Interviewer: What surface does this nanobody cover?

Designer: A mostly helical face of an ArnR1-like winged helix-turn-helix protein from Pyrobaculum, with a hydrophobic patch bordered by charged side chains. All structures and outcomes here are a model's unverified predictions, not measurements.

Interviewer: The target is MIDVKDLASRITVADVAVLAVLFAYGGELAEGDLLYHVSKLGYDAELRYLWELKLVEFDAGYWRLTRRGVELLEAVDDVMKLFDRAKIRERIKAKK

The starting binder is EVQLVESGGGLVQAGGSLRLSCVASGIDSSNTWIAWYRQPPGNERDWVATIFRTLTAYADSVKGRFTVSRDNAKNTLYLQMNSLEPEDTATYYCWDVQKRIWGQGTLVTVSS

Backbone model:
């Protein structure tokens, strides 16, 4: 099992966007479609790096989100929800 | 051996609600990664929603109206469809993303 903290320190927001796009389209996309959707979000992604980390796999022209990749995406999503709650508390304190 | 069986389809008036079920057999439901697709008459299958544990995603066309959920005790996934529109008319399929297995589908017809 990959250590989520170590892995999270090694990926970018663009990398997360790739994983999220794959998740939203059922786990796999043709490379052209994947890059198109990621570019529409404003990111330029390096798919080879994600493949090297075993977060995605490539077969017959398709990129596929792996189990490891979706577990990382879930962990990132959980952290972002906690961060949003913390930001709300900080705003309330700052208005005093 | 491993099967997904959809049910709960039928005829419903526009504005109505329907809950679809996807019963999995031969699969450990606690960590399943399932997507719902639909195939409108004469069209290709379109992605609708995906669920993995607590992580969910929805197509823009159904966001706010459809909800995926899971009952692990019954080894069943649900698609709750509210505020149905004629454009939601389709055969709905569940898909096990990892095992790459389709169910047989359940027809939903939304009349105006």

Numbering is sequential along each chain, with no antibody scheme. Every substitution is in the binder, judged against the incumbent, the best design so far.

The first round is Thr50 to Leu in CDR2 with Gln98 to Phe in CDR3. Thr50 packs on target Phe23 and hydrogen-bonds to its backbone; Gln98 does both with target Arg67. Is the pair predicted to favour binding or disfavour it?

Designer: Disfavours it heavily, with no reliable binding mode emerging. Both side chains give up hydrogen bonding, but blame cannot be divided.

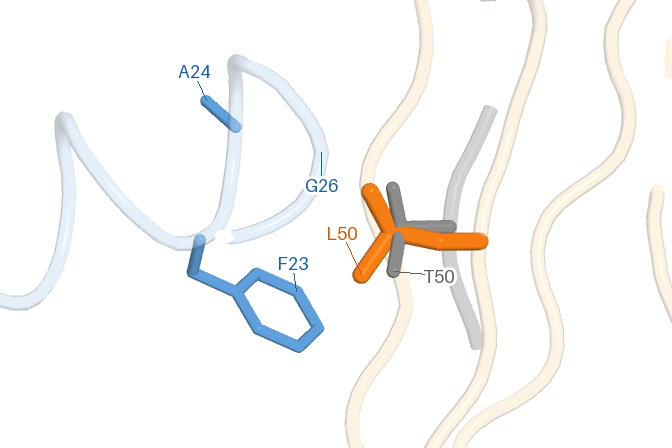
Thr50 to Leu near target Phe23, Ala24 and Gly26, with the old side chain gray, the new orange and target residues blue. The close-ups each come from a single predicted structure, whose polar contacts are dashed; the text goes by what most predictions agree on, which may be fewer bonds.

Interviewer: Phe52 in CDR2 lies against target Phe23, Arg67, Val70, Glu71 and Glu74. Would the binder be expected to bind better or worse after Phe52 to Trp?

Designer: Worse. Trp loses both glutamates, and binder Arg53 loses its salt bridge to target Glu71. The larger ring probably crowds the site.

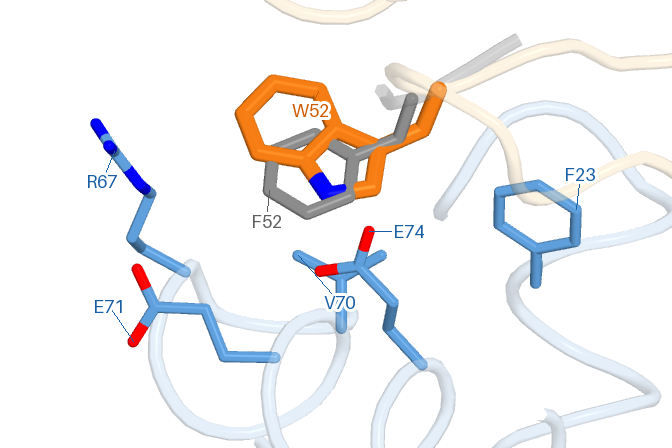
Phe52 to Trp among target Phe23, Arg67, Val70, Glu71 and Glu74.

Interviewer: Leu55 in CDR2 touches target Phe23, Leu73, Glu74 and Asp77. How would Leu55 to Ala change modelled engagement?

Designer: It weakens it drastically, leaving no credible complex. A methyl group presumably cannot cover that hydrophobic patch.

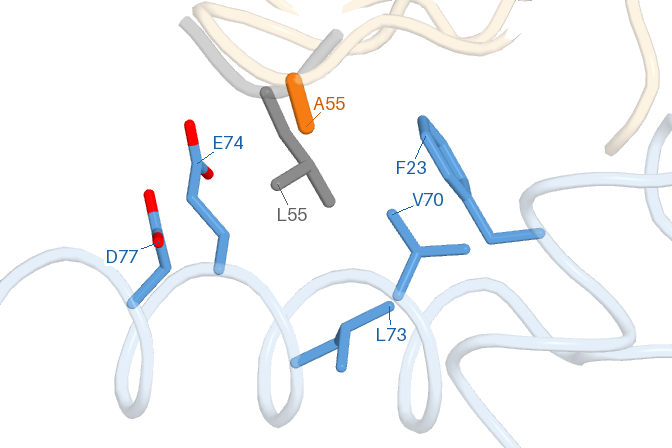
Leu55 to Ala near target Phe23, Leu73, Glu74 and Asp77.

Interviewer: Thr56 in CDR2 grazes target Phe23, while Gln98 hydrogen-bonds to target Arg67. Predicted verdict on Thr56 to Ile with Gln98 to Phe?

Designer: Beneficial, giving a new incumbent. Ile56 remains peripheral, and Phe98 rests against Arg67. Aromatic rings pair well with arginine, which may help, though neither substitution is isolated.

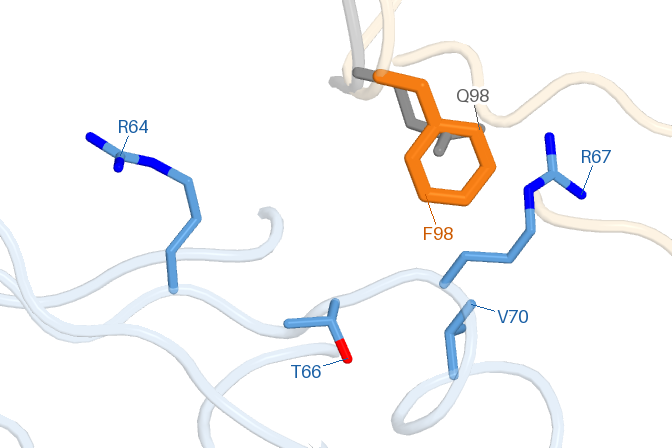
Gln98 to Phe near target Thr66 and Arg67.

Interviewer: Thr54 in CDR2 began with a hydrogen bond to target Glu74, and Phe98 meets target Arg67. With Thr54 to Ser and Phe98 to Val, does the modelled binder hold on differently?

Designer: Yes, it loses hold badly. Ser54 only brushes the target, and Val98 has no lasting contact. Losing the ring may outweigh the backbone hydrogen bonds gained elsewhere.

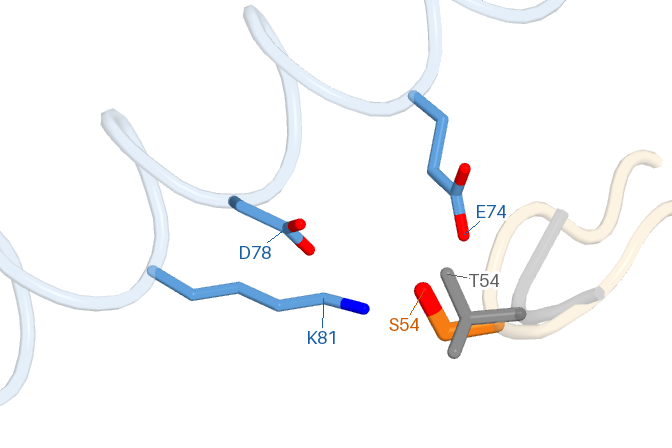
Thr54 to Ser near target Glu74, Asp78 and Lys81.

Interviewer: Phe52 touches target Phe23, Val70 and Glu71. Ile56 skims Phe23, and Ala57 sits against target Phe23 and Ala24. Tell me what Phe52 to Gln, Ile56 to Glu and Ala57 to Val do to predicted affinity.

Designer: They lower it sharply, and no placement is convincing. Added polarity or crowding around Phe23 could be responsible.

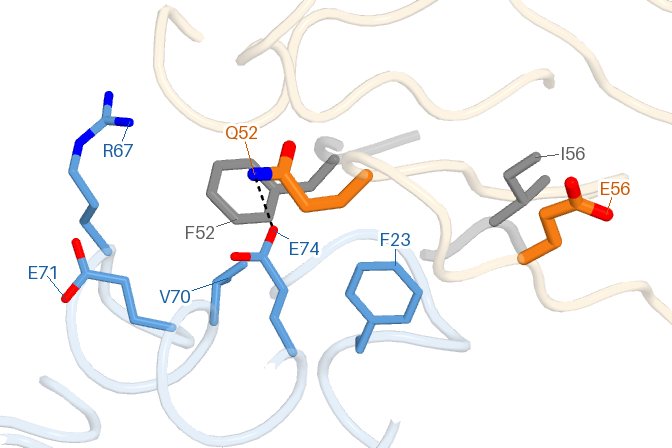
Phe52 to Gln and Ile56 to Glu near target Phe23, Val70 and Glu71.

Interviewer: In CDR3, Phe98 leans on target Arg67, and Arg100 forms a salt bridge with target Glu28, close to target Arg64. Do Phe98 to His and Arg100 to Lys favour predicted binding?

Designer: They disfavour it. His98 keeps the packing and adds a hydrogen bond to Arg67's backbone, but Lys100 finds no steady partner. Positive charge alone may not replace arginine's reach.

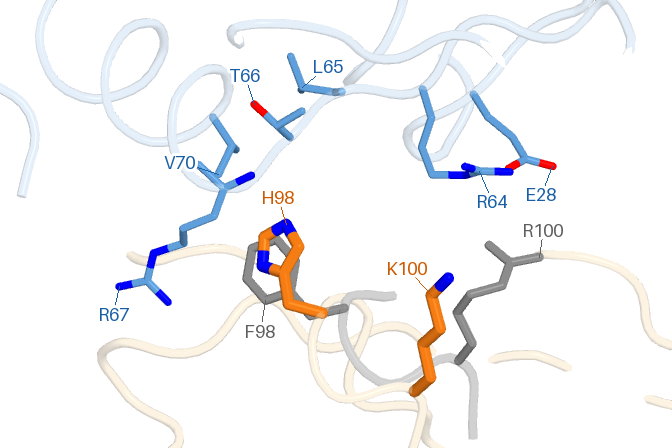
Phe98 to His and Arg100 to Lys near target Glu28, Arg64 and Arg67.

Interviewer: Phe52 still covers target Phe23, Val70 and Glu71, and Phe98 target Arg67. Is binding expected to be better or worse after Phe52 to Ile with Phe98 to Tyr?

Designer: Far worse, without a dependable pose. Branched Ile may fit poorly where a flat ring lay, though Tyr could contribute.

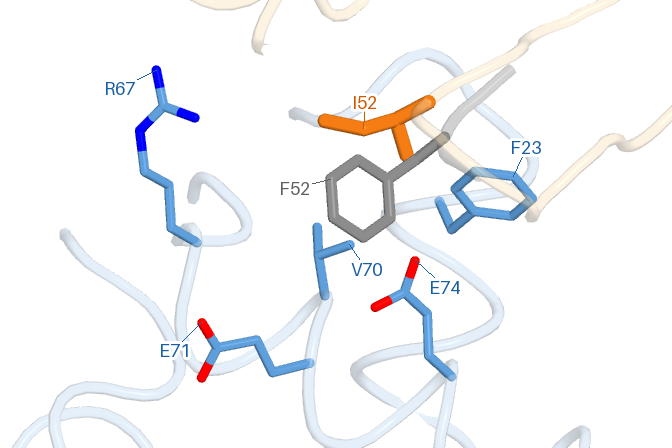
Phe52 to Ile near target Phe23, Val70 and Glu71.

Interviewer: From those same contacts, how would Phe52 to Leu with Phe98 to Lys change modelled engagement?

Designer: It weakens it severely; the binder finds no trustworthy position. Both rings go, and Lys would put positive charge beside target Arg67. Either could matter.

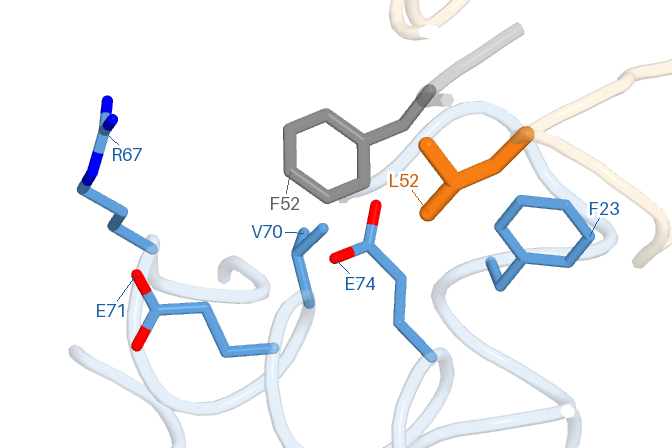
Phe52 to Leu near target Phe23, Val70 and Glu71.

Interviewer: Trp33 in CDR1 touches target Phe23, Gly27, Leu65 and Val70. Predicted verdict on Trp33 to Leu?

Designer: Beneficial, and it joins the incumbent. Leu keeps only Phe23 and Leu65, but binder Ala35 and Val97 reach target Gly26 and Gly27, and binder Thr50 regains a hydrogen bond to Phe23's backbone. Less bulk probably lets that target loop settle closer.

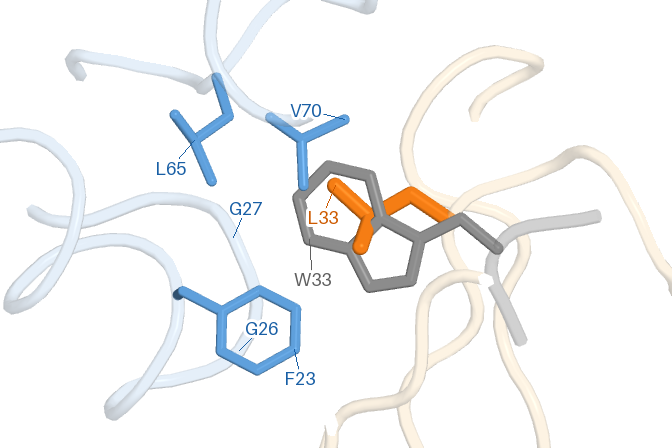
Trp33 to Leu near target Phe23, Gly27, Leu65 and Val70.

Interviewer: Leu33 meets target Phe23 and Leu65, Thr50 hydrogen-bonds to the backbone of target Phe23 and Gly26, and Ile56 grazes Phe23. With Leu33 to Ala, Thr50 to Asp and Ile56 to Thr, does the predicted hold change?

Designer: Yes, it slips badly, leaving no believable complex. Burying Asp against backbone carbonyls is a plausible cause, as is lost packing at position 33.

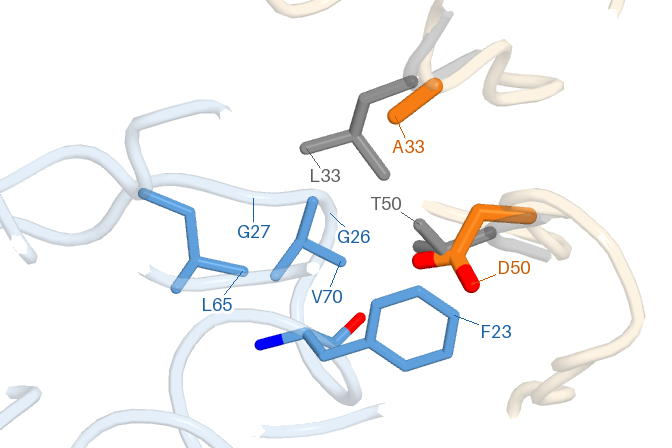
Thr50 to Asp and Leu33 to Ala, laid onto the earlier design's pose, near target Phe23, Gly26 and Leu65.

Interviewer: Thr50 keeps those bonds, and Ala57 adjoins target Phe23 and Ala24. Tell me what Thr50 to Glu with Ala57 to Val does to computed affinity.

Designer: Lowers it greatly, with no reliable pose. An acid at 50 and Val at 57 have each appeared in failed combinations before, so both are suspects.

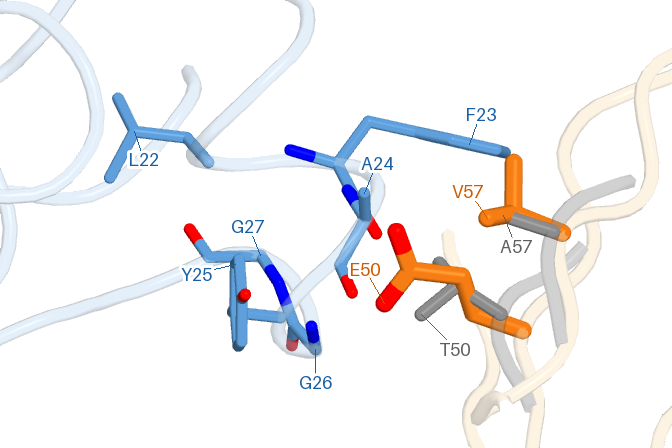
Thr50 to Glu and Ala57 to Val, laid onto the earlier design's pose, near target Phe23, Ala24 and Gly26.

Interviewer: Thr54 now just brushes target Glu74, while Leu55 contacts target Phe23, Leu73 and Asp77. Do Thr54 to Lys and Leu55 to Ile favour or disfavour predicted binding?

Designer: Neither, it seems, so the incumbent stays. Ile55 preserves the packing, and Lys54 forms salt bridges with target Glu74 and Asp78. Such pairs may gain little when water competes for the charges.

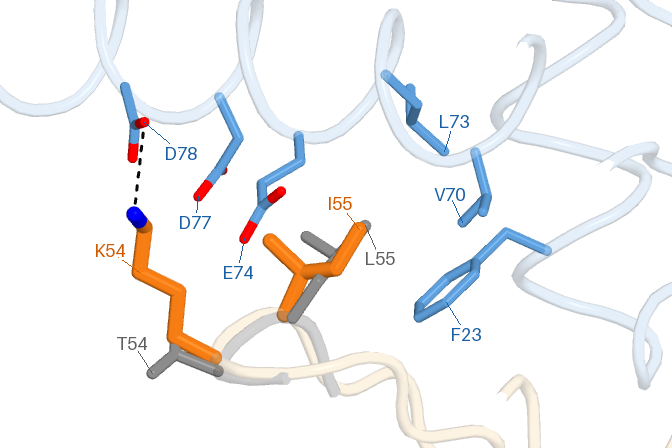
Leu55 to Ile and Thr54 to Lys near target Phe23, Leu73, Glu74 and Asp78.

Interviewer: Ser29 in CDR1 has no regular contact, and Val97 in CDR3 touches target Gly27 and Arg64. Better or worse expected binding after Ser29 to Ala with Val97 to His?

Designer: Better, and both carry forward. His97 retains the packing and hydrogen-bonds to Arg64 and the backbone of target Leu65, while binder Arg100 gains a salt bridge to target Glu57. Ala29 stays off the interface, making His the likelier, though unproven, cause.

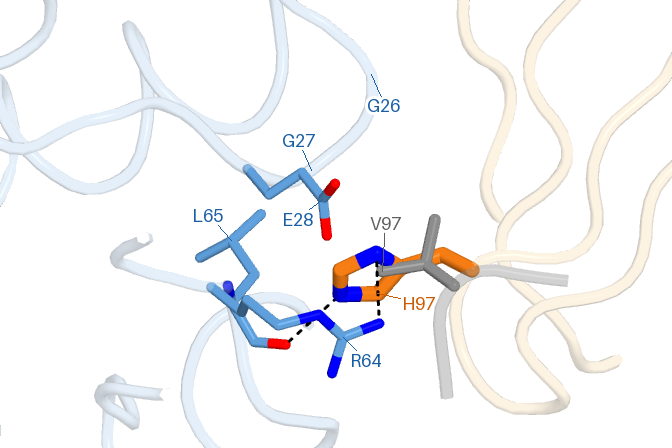
Val97 to His near target Gly27, Arg64 and Leu65.

Interviewer: His97 makes those bonds, and Phe98 lies against target Thr66 and Arg67. How would His97 to Leu with Phe98 to Thr change modelled engagement?

Designer: It weakens it. Leu97 packs without hydrogen bonding, Thr98 loses steady contact, and binder Arg100 loses its salt bridges to target Glu57 and Asp59. These CDR3 contacts seem to support one another.

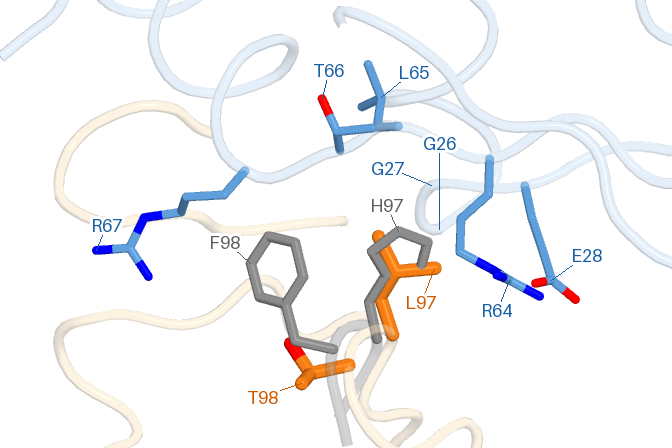
His97 to Leu and Phe98 to Thr near target Arg64, Leu65, Thr66 and Arg67.

Interviewer: Thr50 packs and hydrogen-bonds at target Phe23 and Gly26. Thr54 grazes target Glu74 and Lys81, and Ile56 grazes Phe23. Predicted verdict on Thr50 to Leu, Thr54 to Ser and Ile56 to Thr?

Designer: Beneficial; all three enter the incumbent. Leu50 packs on Phe23 and Gly26, binder Trp47 reaches Gly26, and the other two stay peripheral. Leu50 with Phe98 fared badly in round one, so context matters: perhaps replacing Trp33 made room.

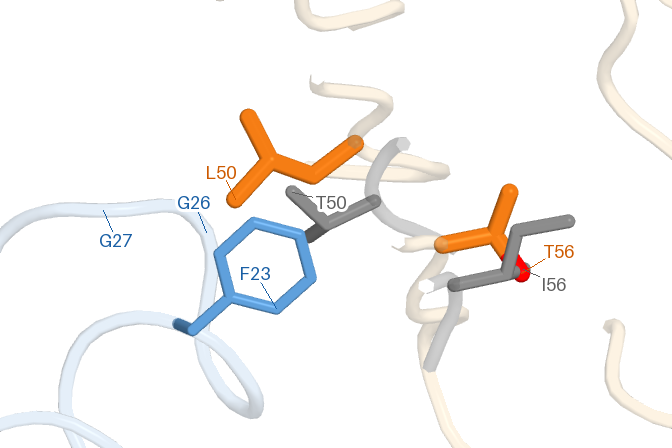
Thr50 to Leu and Ile56 to Thr near target Phe23, Gly26 and Gly27.

Interviewer: Asp28 in CDR1 has no persistent contact, Leu50 meets target Phe23 and Gly26, and Phe52 target Phe23, Val70 and Glu71. With Asp28 to Thr, Leu50 to Thr and Phe52 to Tyr, does the modelled hold differ?

Designer: Yes, it loosens. Thr28 stays clear and Thr50 restores its backbone hydrogen bonds, but Tyr52 and binder Arg53 both lose Glu71. That echoes Trp52, suggesting little room for a larger side chain, though Tyr is not isolated.

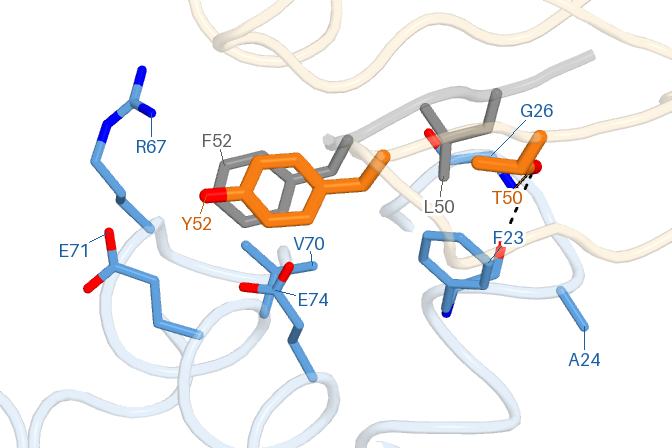
Phe52 to Tyr and Leu50 to Thr near target Phe23, Gly26, Val70 and Glu71.

Interviewer: Which design comes out best overall?

Designer: Round sixteen's, predicted to bind far better than the start, with a confidently modelled interface. It carries Ala29, Leu33, Leu50, Ser54, His97 and Phe98: EVQLVESGGGLVQAGGSLRLSCVASGIDASNTLIAWYRQPPGNERDWVALIFRSLTAYADSVKGRFTVSRDNAKNTLYLQMNSLEPEDTATYYCWDHFKRIWGQGTLVTVSS

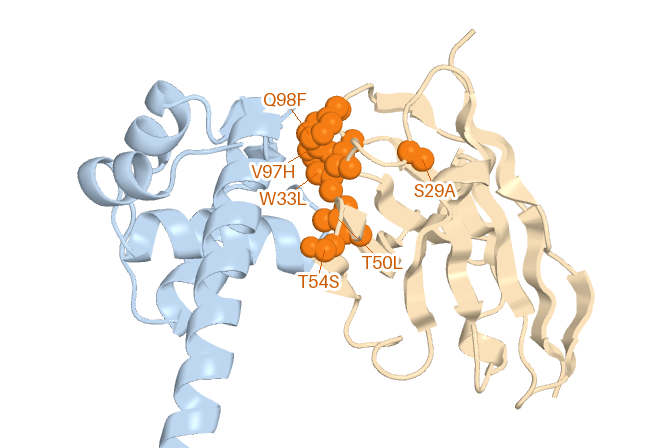
The final complex, target pale blue and binder pale orange, with side chains differing from the start as orange spheres.

Interviewer: What does this target want from a binder?

Designer: The predictions favour hydrophobic cover around target Phe23 and its adjoining loop: binder Trp47, Phe52, Leu or perhaps Ile at 55, small Ala57, and Leu50 in the company of Leu33. Around that, they favour His97 hydrogen-bonding to target Arg64 and Leu65, Phe98 and Asn31 against target Arg67, Arg53 paired with target Glu71 and Glu74, and Arg100 with target Glu57 and Asp59.

They argue against replacing Phe52 or shrinking Leu55. On the weaker evidence of combined substitutions, they also discourage acids at 50, Val at 57, Lys at 100 and losing the ring at 98.